Reading a minibinder interface on an archaeal winged helix-turn-helix regulator

The target is a winged helix-turn-helix transcriptional regulator from Archaea, or possibly one domain of it: MSIDGVIRYSDCLINIVMVADAGCENMVTDKVKRELEMLKRHLIILKHVMENEPIGILKLAEETGIPSHKVRYSLRVLEQEGLIAASAPGAVTTERTEAFLRDLDIAIDGLQETVRGLKEIKLER

The starting design is a 65-residue minibinder: QKRKPTRKELESIVFLEYGGQGEEGERKAERMLEALKDPDLAQRFLELWETESPEADAFYKEVLQ

The predicted pose of the binder on its target:
Amino acid sequence: MSIDGVIRYSDCLINIVMVADAGCENMVTDKVKRELEMLKRHLIILKHVMENEPIGILKLAEETGIPSHKVRYSLRVLEQEGLIAASAPGAVTTERTEAFLRDLDIAIDGLQETVRGLKEIKLER
Amino acid sequence: QKRKPTRKELESIVFLEYGGQGEEGERKAERMLEALKDPDLAQRFLELWETESPEADAFYKEVLQ
């Protein structure tokens, strides 16, 4: 067990209990915010593929303004989920993309309600 | 650590990289696939593809020179 890793992790959790309203809660919510920003990036890229397929990473980066290494990673995630596939002229959507879109609004609504519910948790002093 | 990419994997990735650029994209894809017959280049190419590495663009451009 790395002493530095244990100390840093334990201090963060203990400080959430003792001084939670300031430091470690920001670290926790920042992780969630970053995951939501990544989801947003994936969806922006998927939208561009839907509108311009077949299309590749360099063209997507040019049109979206997203750095190409981030576009590349997002396309890898989208391919792993079956939402795009490689073809000779570039990335194209799949049959699963249509099903994903049908469920997406409900999933996003659920995320909104979860976030709204966080403000209802009273952490009072 | 090192896994051997299949030729089909390399083709899929190269098509994703250079797609949508017409004849110039097709030329780049062909040149890249030829260069990736070198197993060391193919390993590095796949490694950079599998991570969110900002070094990928420079490496890919260098290979195409």

The site has a helical part, including the target's Arg41, Ser68, His69, Lys70, Arg72, Tyr73 and Arg76, and a strand-and-loop part running from Ile84 to Ala91, with Ile57 and Leu58 also within the binder's reach. Every structure and every effect on binding described here is a computed prediction, with no measurement behind it.

In the starting model, the binder's first helix lays Phe15 against the target's Ser87 and Ala88, and Leu16 against Ala86 and Ala91. Binder Glu17 rests on target Ile57 and forms a salt bridge with Arg72. In the following loop, binder Gly20 makes a backbone hydrogen bond to target Pro89, and binder Gln21 touches target Leu58.

Further along the binder, Trp49 in the third helix lies against the target's Arg72 and Arg76. Loop residue Glu52 pairs with target Arg41 and contacts His69, Lys70 and Tyr73, while binder Pro54 also meets His69. From the fourth helix, Asp57 hydrogen-bonds to target Ser68 and pairs with Arg72, and binder Tyr60 leans on that same arginine. Each step below makes one mutation in the best design so far and is judged against that design.

Step 1. Mutating glycine 19 to proline is predicted to be damaging. The glycine sits in the loop after the binder's first helix and just grazes the target's Gly56, Pro89 and Gly90. The proline variant has no reliable bound model, so its contacts are unknown. Glycine takes little room and allows backbone angles that other residues resist, and either property may matter this close to the target. Gly19 stays.

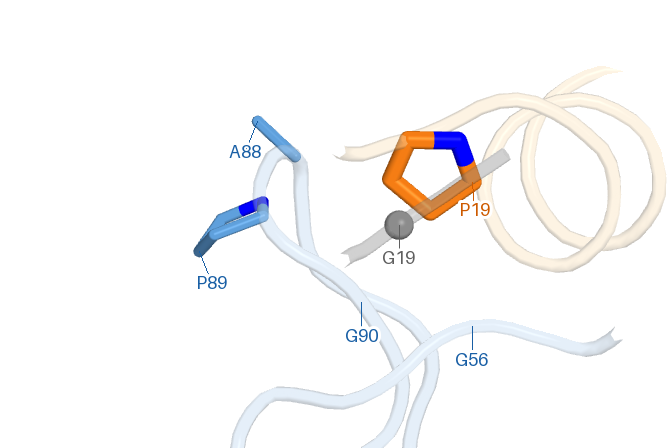
Glycine 19 to proline near target Gly56, Ala88, Pro89 and Gly90, with the old side chain in gray, the new one in orange and target residues in blue. These views use one predicted model apiece and draw its polar contacts as dashes; the text follows the consensus of the predictions, so the two can differ.

Step 2. Shortening glutamate 17 to aspartate, in the first helix, is also predicted to be damaging. Aspartate keeps the salt bridge with target Arg72 but no longer lies against Ile57, and binder Asp57 loses its hydrogen bond to target Ser68. Charge thus seems to be only part of the job: glutamate's extra methylene probably lets it cover a hydrophobic neighbor while reaching the arginine. The glutamate is retained.

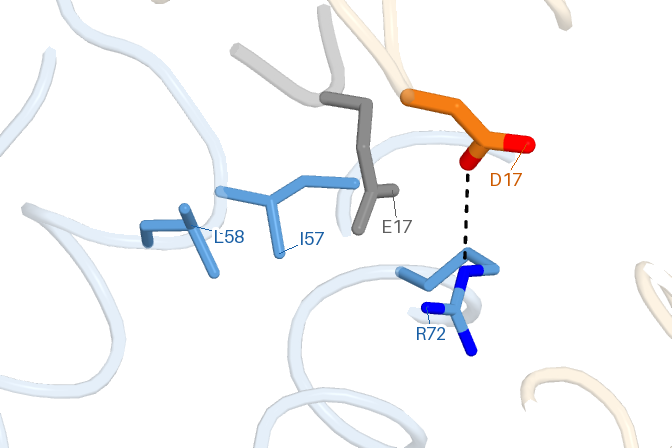
Glutamate 17 to aspartate, shown with target Ile57, Leu58 and Arg72.

Step 3. Changing leucine 16 to lysine is predicted to be severely damaging. From the first helix, leucine rests on the target's Ala86 and Ala91, whereas the lysine variant cannot be placed on the target with confidence. A likely reason is that a charged group pays heavily for giving up water against this nonpolar patch. The mutation is dropped.

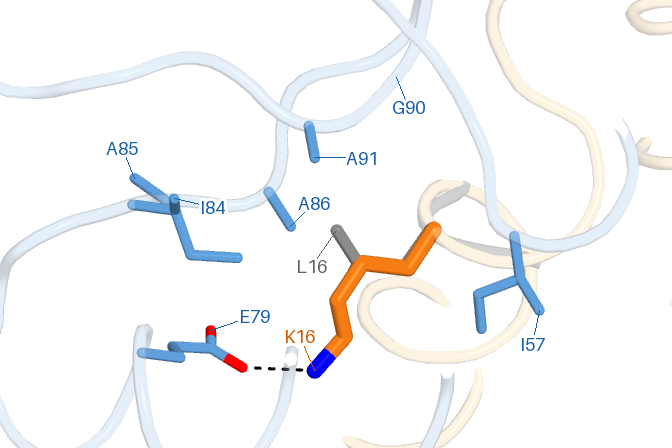
Leucine 16 to lysine, with target Ile57, Glu79, Ile84, Ala86 and Ala91 among the residues drawn.

Step 4. For leucine 16 to tryptophan, the prediction is again severely damaging. No dependable complex emerges to show what replaces leucine's contacts with the two target alanines. Taken with the lysine result, this suggests a spot that selects for shape as well as hydrophobicity, with too little room for a rigid double ring. Leu16 remains.

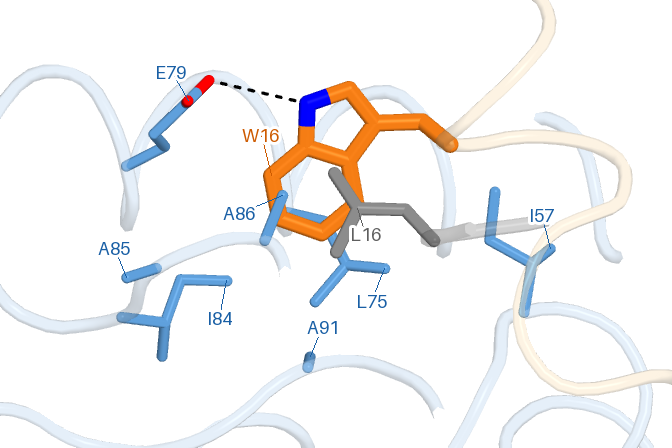
Leucine 16 to tryptophan amid target residues including Leu75, Glu79, Ile84, Ala86 and Ala91.

Step 5. Replacing alanine 56 with methionine is predicted to be tolerated, with no real change. In the binder's fourth helix, alanine only brushes target Arg72, and the longer methionine settles against it. Binder Leu16 also picks up target Ile57, and binder Glu17 picks up Leu58. The added contacts bring no clear benefit, perhaps because Arg72 is already well surrounded, and the starting design remains the best so far.

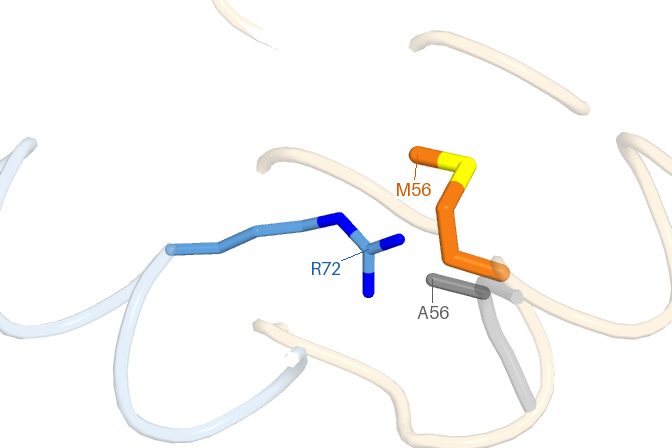
Alanine 56 to methionine beside target Arg72.

Step 6. Mutating glycine 19 to leucine is predicted to be highly damaging. Where glycine skims the target's Gly56, Pro89 and Gly90, leucine leaves the binder without a trustworthy docked position. Since a flexible side chain fares badly too, proline's ring is unlikely to be the whole story at this position. Lack of space, or a loop shape that needs glycine, would account for both. The leucine is discarded.

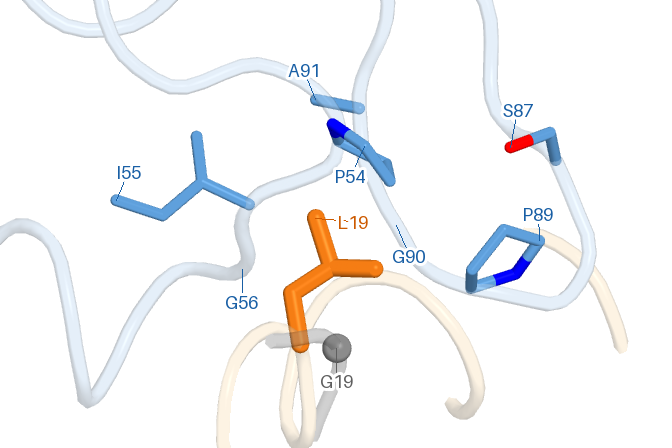
Glycine 19 to leucine, overlaid on the earlier design's pose, near target Ile55, Gly56, Ser87, Pro89 and Gly90.

Step 7. Swapping serine 12 for tryptophan is predicted to be damaging. This first-helix serine makes only glancing contact with target Ala86, and the binding arrangement becomes uncertain with tryptophan. A light contact need not mean that there is a cavity to fill, and the large ring may keep the helix from seating. Ser12 is kept.

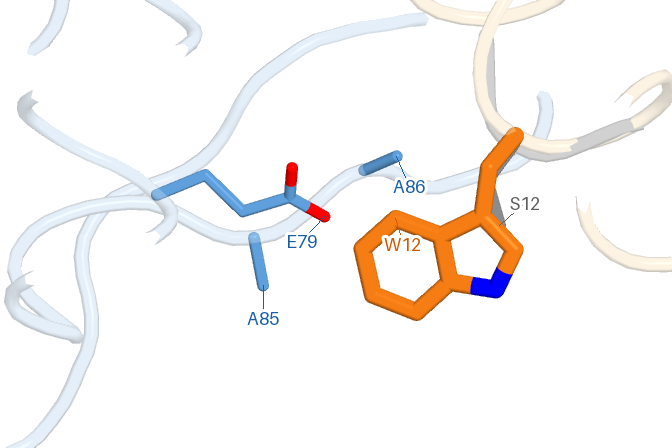
Serine 12 to tryptophan next to target Glu79, Ala85 and Ala86.

Step 8. Changing glutamate 50 to asparagine is predicted to be tolerated and essentially neutral. Both side chains, in the binder's third helix, hardly reach target Arg76. Removing an acid near an arginine might look costly, but in this design the pair appears too loosely associated to matter much. With nothing gained, Glu50 stays.

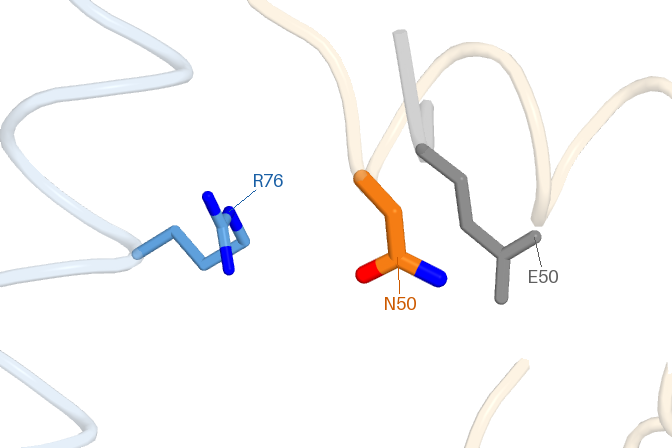
Glutamate 50 to asparagine, shown with target Arg76.

Step 9. Mutating glycine 20 to alanine is predicted to be tolerated, leaving the design about level. The backbone hydrogen bond to target Pro89 survives, and alanine adds a contact with target Ile55. That bond needs no side chain, which probably explains why this loop position can accept a methyl group. The mutation is not carried forward.

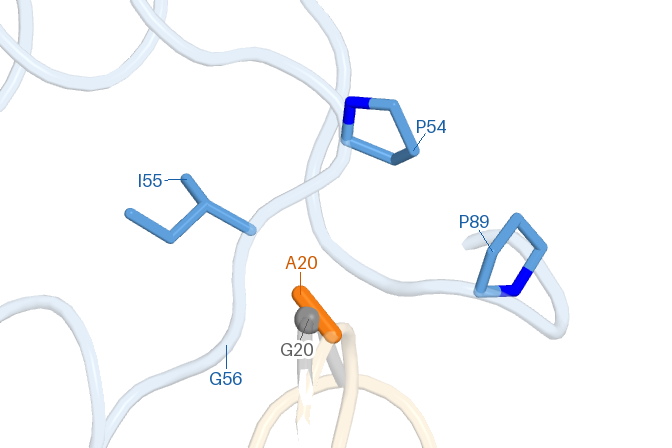
Glycine 20 to alanine near target Pro54, Ile55, Gly56 and Pro89.

Step 10. Changing phenylalanine 15 to lysine is predicted to be strongly advantageous. Phenylalanine lies on the target's Ser87 and Ala88, while lysine shifts to Ala86 and Ser87. No new salt bridge appears, and the contacts do not explain so large a gain. Possibly a slim chain fits along the target strand better than a ring does, with its charged tip left in water. The Lys15 variant becomes the best design so far.

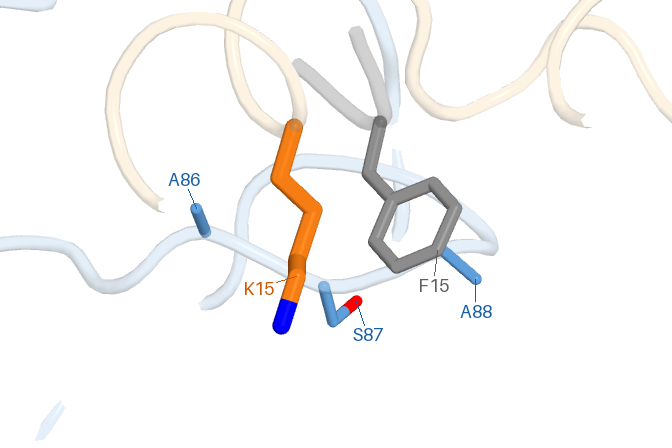
Phenylalanine 15 to lysine against target Ala86, Ser87 and Ala88.

Step 11. Replacing arginine 3 with glutamine is predicted to be advantageous. The arginine, in the loop at the binder's N-terminus, puts a positive charge close to target Arg76, whereas glutamine makes no lasting contact with the target. Elsewhere, binder Glu9 now touches Arg76, binder Trp49 reaches target Ile57, and binder Glu52 contacts target Lys70. Relief of charge repulsion is the simplest reading, so a residue may help just by getting out of the way. Gln3 joins Lys15 in the best design so far.

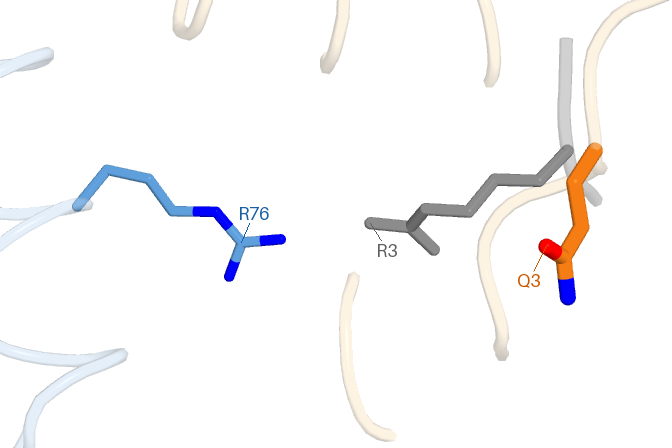
Arginine 3 to glutamine, shown with target Arg76.

Step 12. Mutating tryptophan 49 to leucine is predicted to be advantageous as well. Tryptophan spans the target's Ile57, Arg72 and Arg76. Leucine gives up Ile57, keeps both arginines and adds Tyr73, while binder Glu17 now lies against Arg72. There are losses too: binder Glu9 leaves Arg76, binder Glu50 loses a salt bridge it had by now formed with Arg76, and binder Glu52 leaves Lys70. The compact side chain may nest well enough between the tyrosine and the arginine stems to outweigh these. Leu49 is carried forward with Gln3 and Lys15.

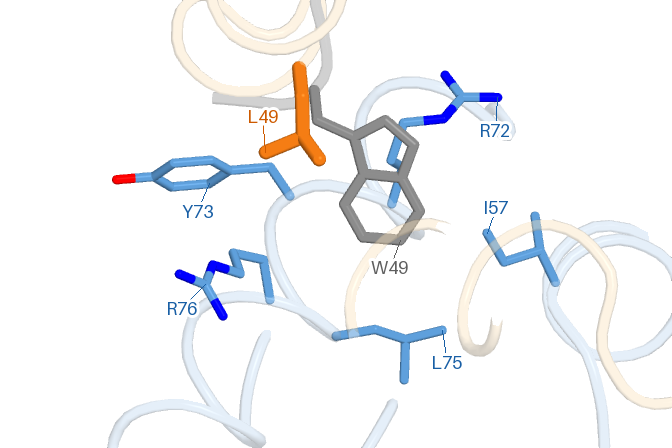
Tryptophan 49 to leucine among target Ile57, Arg72, Tyr73, Leu75 and Arg76.

Step 13. Changing glutamate 52 to isoleucine is predicted to be severely damaging. This loop glutamate forms a salt bridge with target Arg41 and rests on Tyr73, and no convincing bound arrangement is found for isoleucine. A branched hydrocarbon cannot replace the charge pair, which suggests that Glu52 anchors this end of the interface. The glutamate stays.

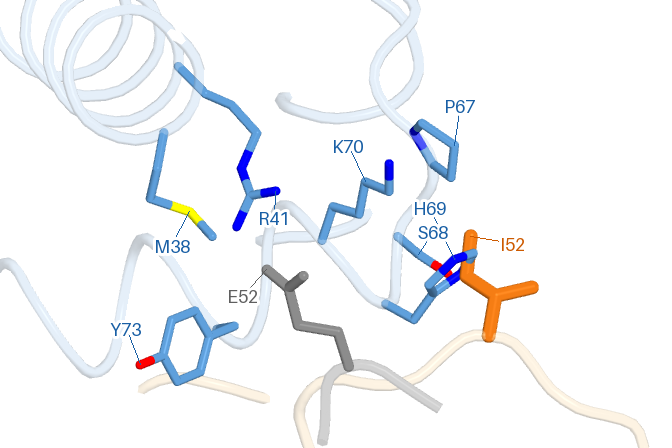
Glutamate 52 to isoleucine, overlaid on the earlier design's pose, near target Met38, Arg41, His69, Lys70 and Tyr73.

Step 14. Mutating glycine 19 to isoleucine is predicted to be highly damaging. In the best design so far, the glycine lightly touches the target's Gly56, Ile57 and the stretch from Ser87 to Gly90. Isoleucine presses on Pro89 and Gly90. Binder Leu16 then gains target Ala91 but loses Leu75 and Glu79, and binder Glu17 no longer lies along Arg72, although binder Glu50 regains its salt bridge with Arg76. The added bulk appears to displace the first helix, consistent with the proline and leucine results. Gly19 is retained.

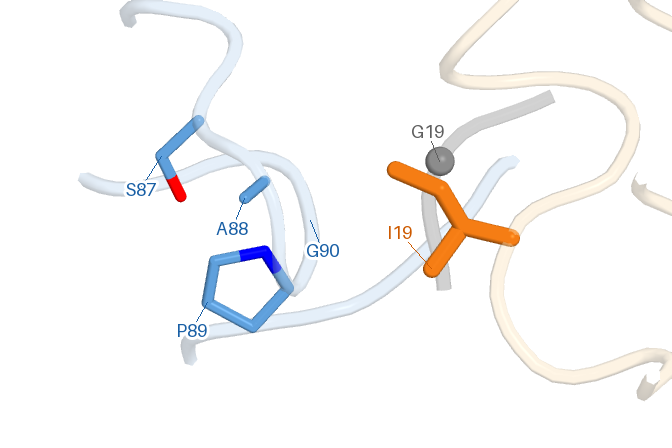
Glycine 19 to isoleucine beside target Ser87, Ala88, Pro89 and Gly90.

Step 15. For proline 54 to tyrosine, the predicted effect is very damaging. Both residues contact target His69 from the loop before the binder's fourth helix. With tyrosine, however, binder Leu49 loses target Tyr73 and Arg76 and binder Glu17 stops lying along Arg72, while binder Glu52 gains target Met38. Proline's rigidity or small size may be what keeps the neighboring residues seated, so the mutation is set aside.

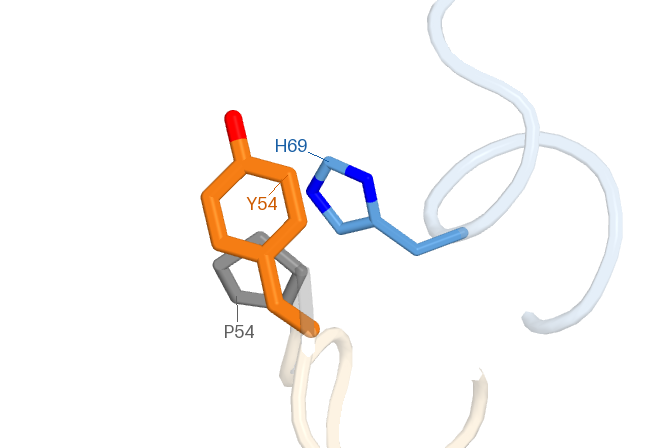
Proline 54 to tyrosine next to target His69.

Step 16. Exchanging lysine 15 for arginine is predicted to be strongly damaging, conservative though it looks. Arginine touches the same target residues, Ala86 and Ser87. Yet binder Leu49 loses target Tyr73 and Arg76, binder Asp57 loses its hydrogen bond to target Ser68, and binder Glu52 picks up target Met38. Positive charge alone therefore cannot explain lysine's advantage. Arginine and phenylalanine both end in broad, flat groups that may fit poorly here, though the local contacts do not settle it. Lys15 stays.

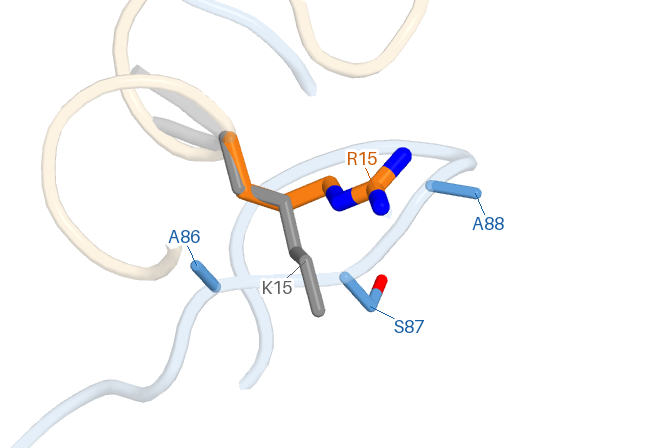
Lysine 15 to arginine against target Ala86, Ser87 and Ala88.

Step 17. Changing leucine 16 to methionine is predicted to be tolerated, with little difference either way. Leucine now rests on the target's Leu75, Glu79 and Ala86, and methionine keeps these while extending to Ile84 and Ala91. Set beside lysine and tryptophan, this points to a preference for an uncharged, medium-sized hydrophobic chain. The wider reach brings no clear gain, so Leu16 remains.

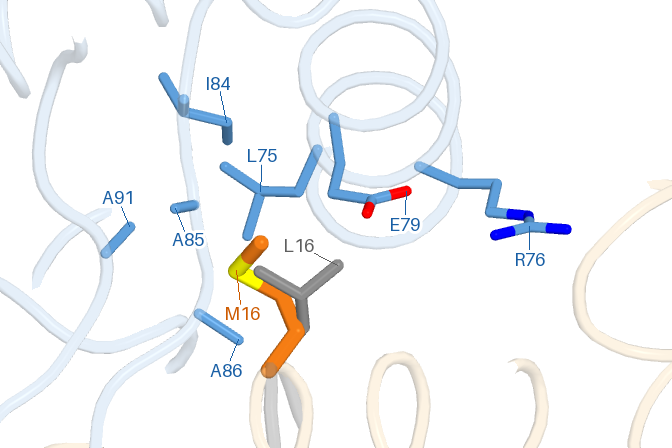
Leucine 16 to methionine among target Leu75, Glu79, Ile84, Ala86 and Ala91.

Step 18. Mutating isoleucine 13 to arginine is predicted to be severely damaging. From the first helix, isoleucine lies against target Arg76, and the replacement brings a positive charge up to that arginine. Binder Leu49 loses target Tyr73 and Arg76, and binder Leu16 loses target Glu79. New contacts from binder Glu50 to Arg76 and from binder Glu52 to Met38 do not compensate. This looks like step 11 in reverse, with repulsion introduced and a hydrophobic contact removed as well. Ile13 is kept.

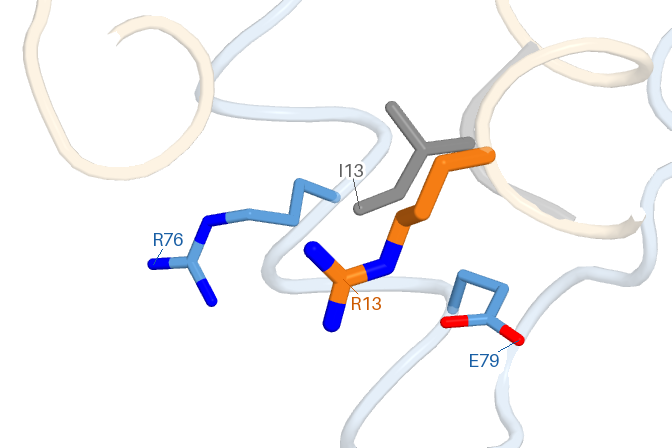
Isoleucine 13 to arginine, shown with target Arg76 and Glu79.

The best design overall is the one from step 12, combining arginine 3 to glutamine, phenylalanine 15 to lysine and tryptophan 49 to leucine. It is predicted to bind far better than the starting design, and its interface is modelled with confidence.

Its sequence is: QKQKPTRKELESIVKLEYGGQGEEGERKAERMLEALKDPDLAQRFLELLETESPEADAFYKEVLQ

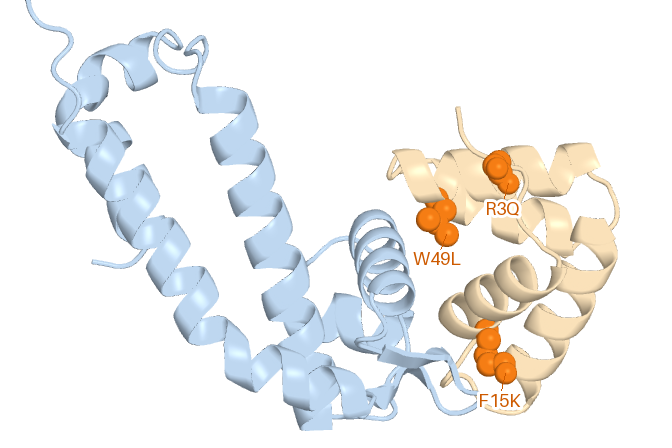
The whole final complex, with the target in pale blue, the binder in pale orange and the side chains that differ from the start as orange spheres.

So what does this target want? On its helical face, the predictions favor binder acids that meet its arginines: Glu52 for Arg41, and Glu17 and Asp57 for Arg72, with glutamate preferred to aspartate at 17. They also favor moderately sized hydrophobic residues, with binder Ile13 on target Arg76, binder Leu49 across Arg72, Tyr73 and Arg76, and leucine or methionine at 16 against the target's Leu75, Glu79 and Ala86. Along the target's strand and loop, they favor lysine specifically at 15, glycine at 19, and glycine or alanine at 20 for the backbone hydrogen bonding. Binder Pro54 is favored against target His69, and binder Ser12 hydrogen-bonds to target Glu79 in the final model. Binder Gln21 on target Leu58 and Tyr60 on Arg72 complete the interface, though neither is varied here, nor is Asp57.

The predictions argue against positive charge near target Arg76, lysine at binder position 16, loss of the acid at 52, bulky aromatics at 12, 15, 16, 49 and 54, and replacing Gly19. Extra contacts alone bring little predicted benefit, and the favored changes all trade a large side chain for a slimmer one or remove a charge conflict.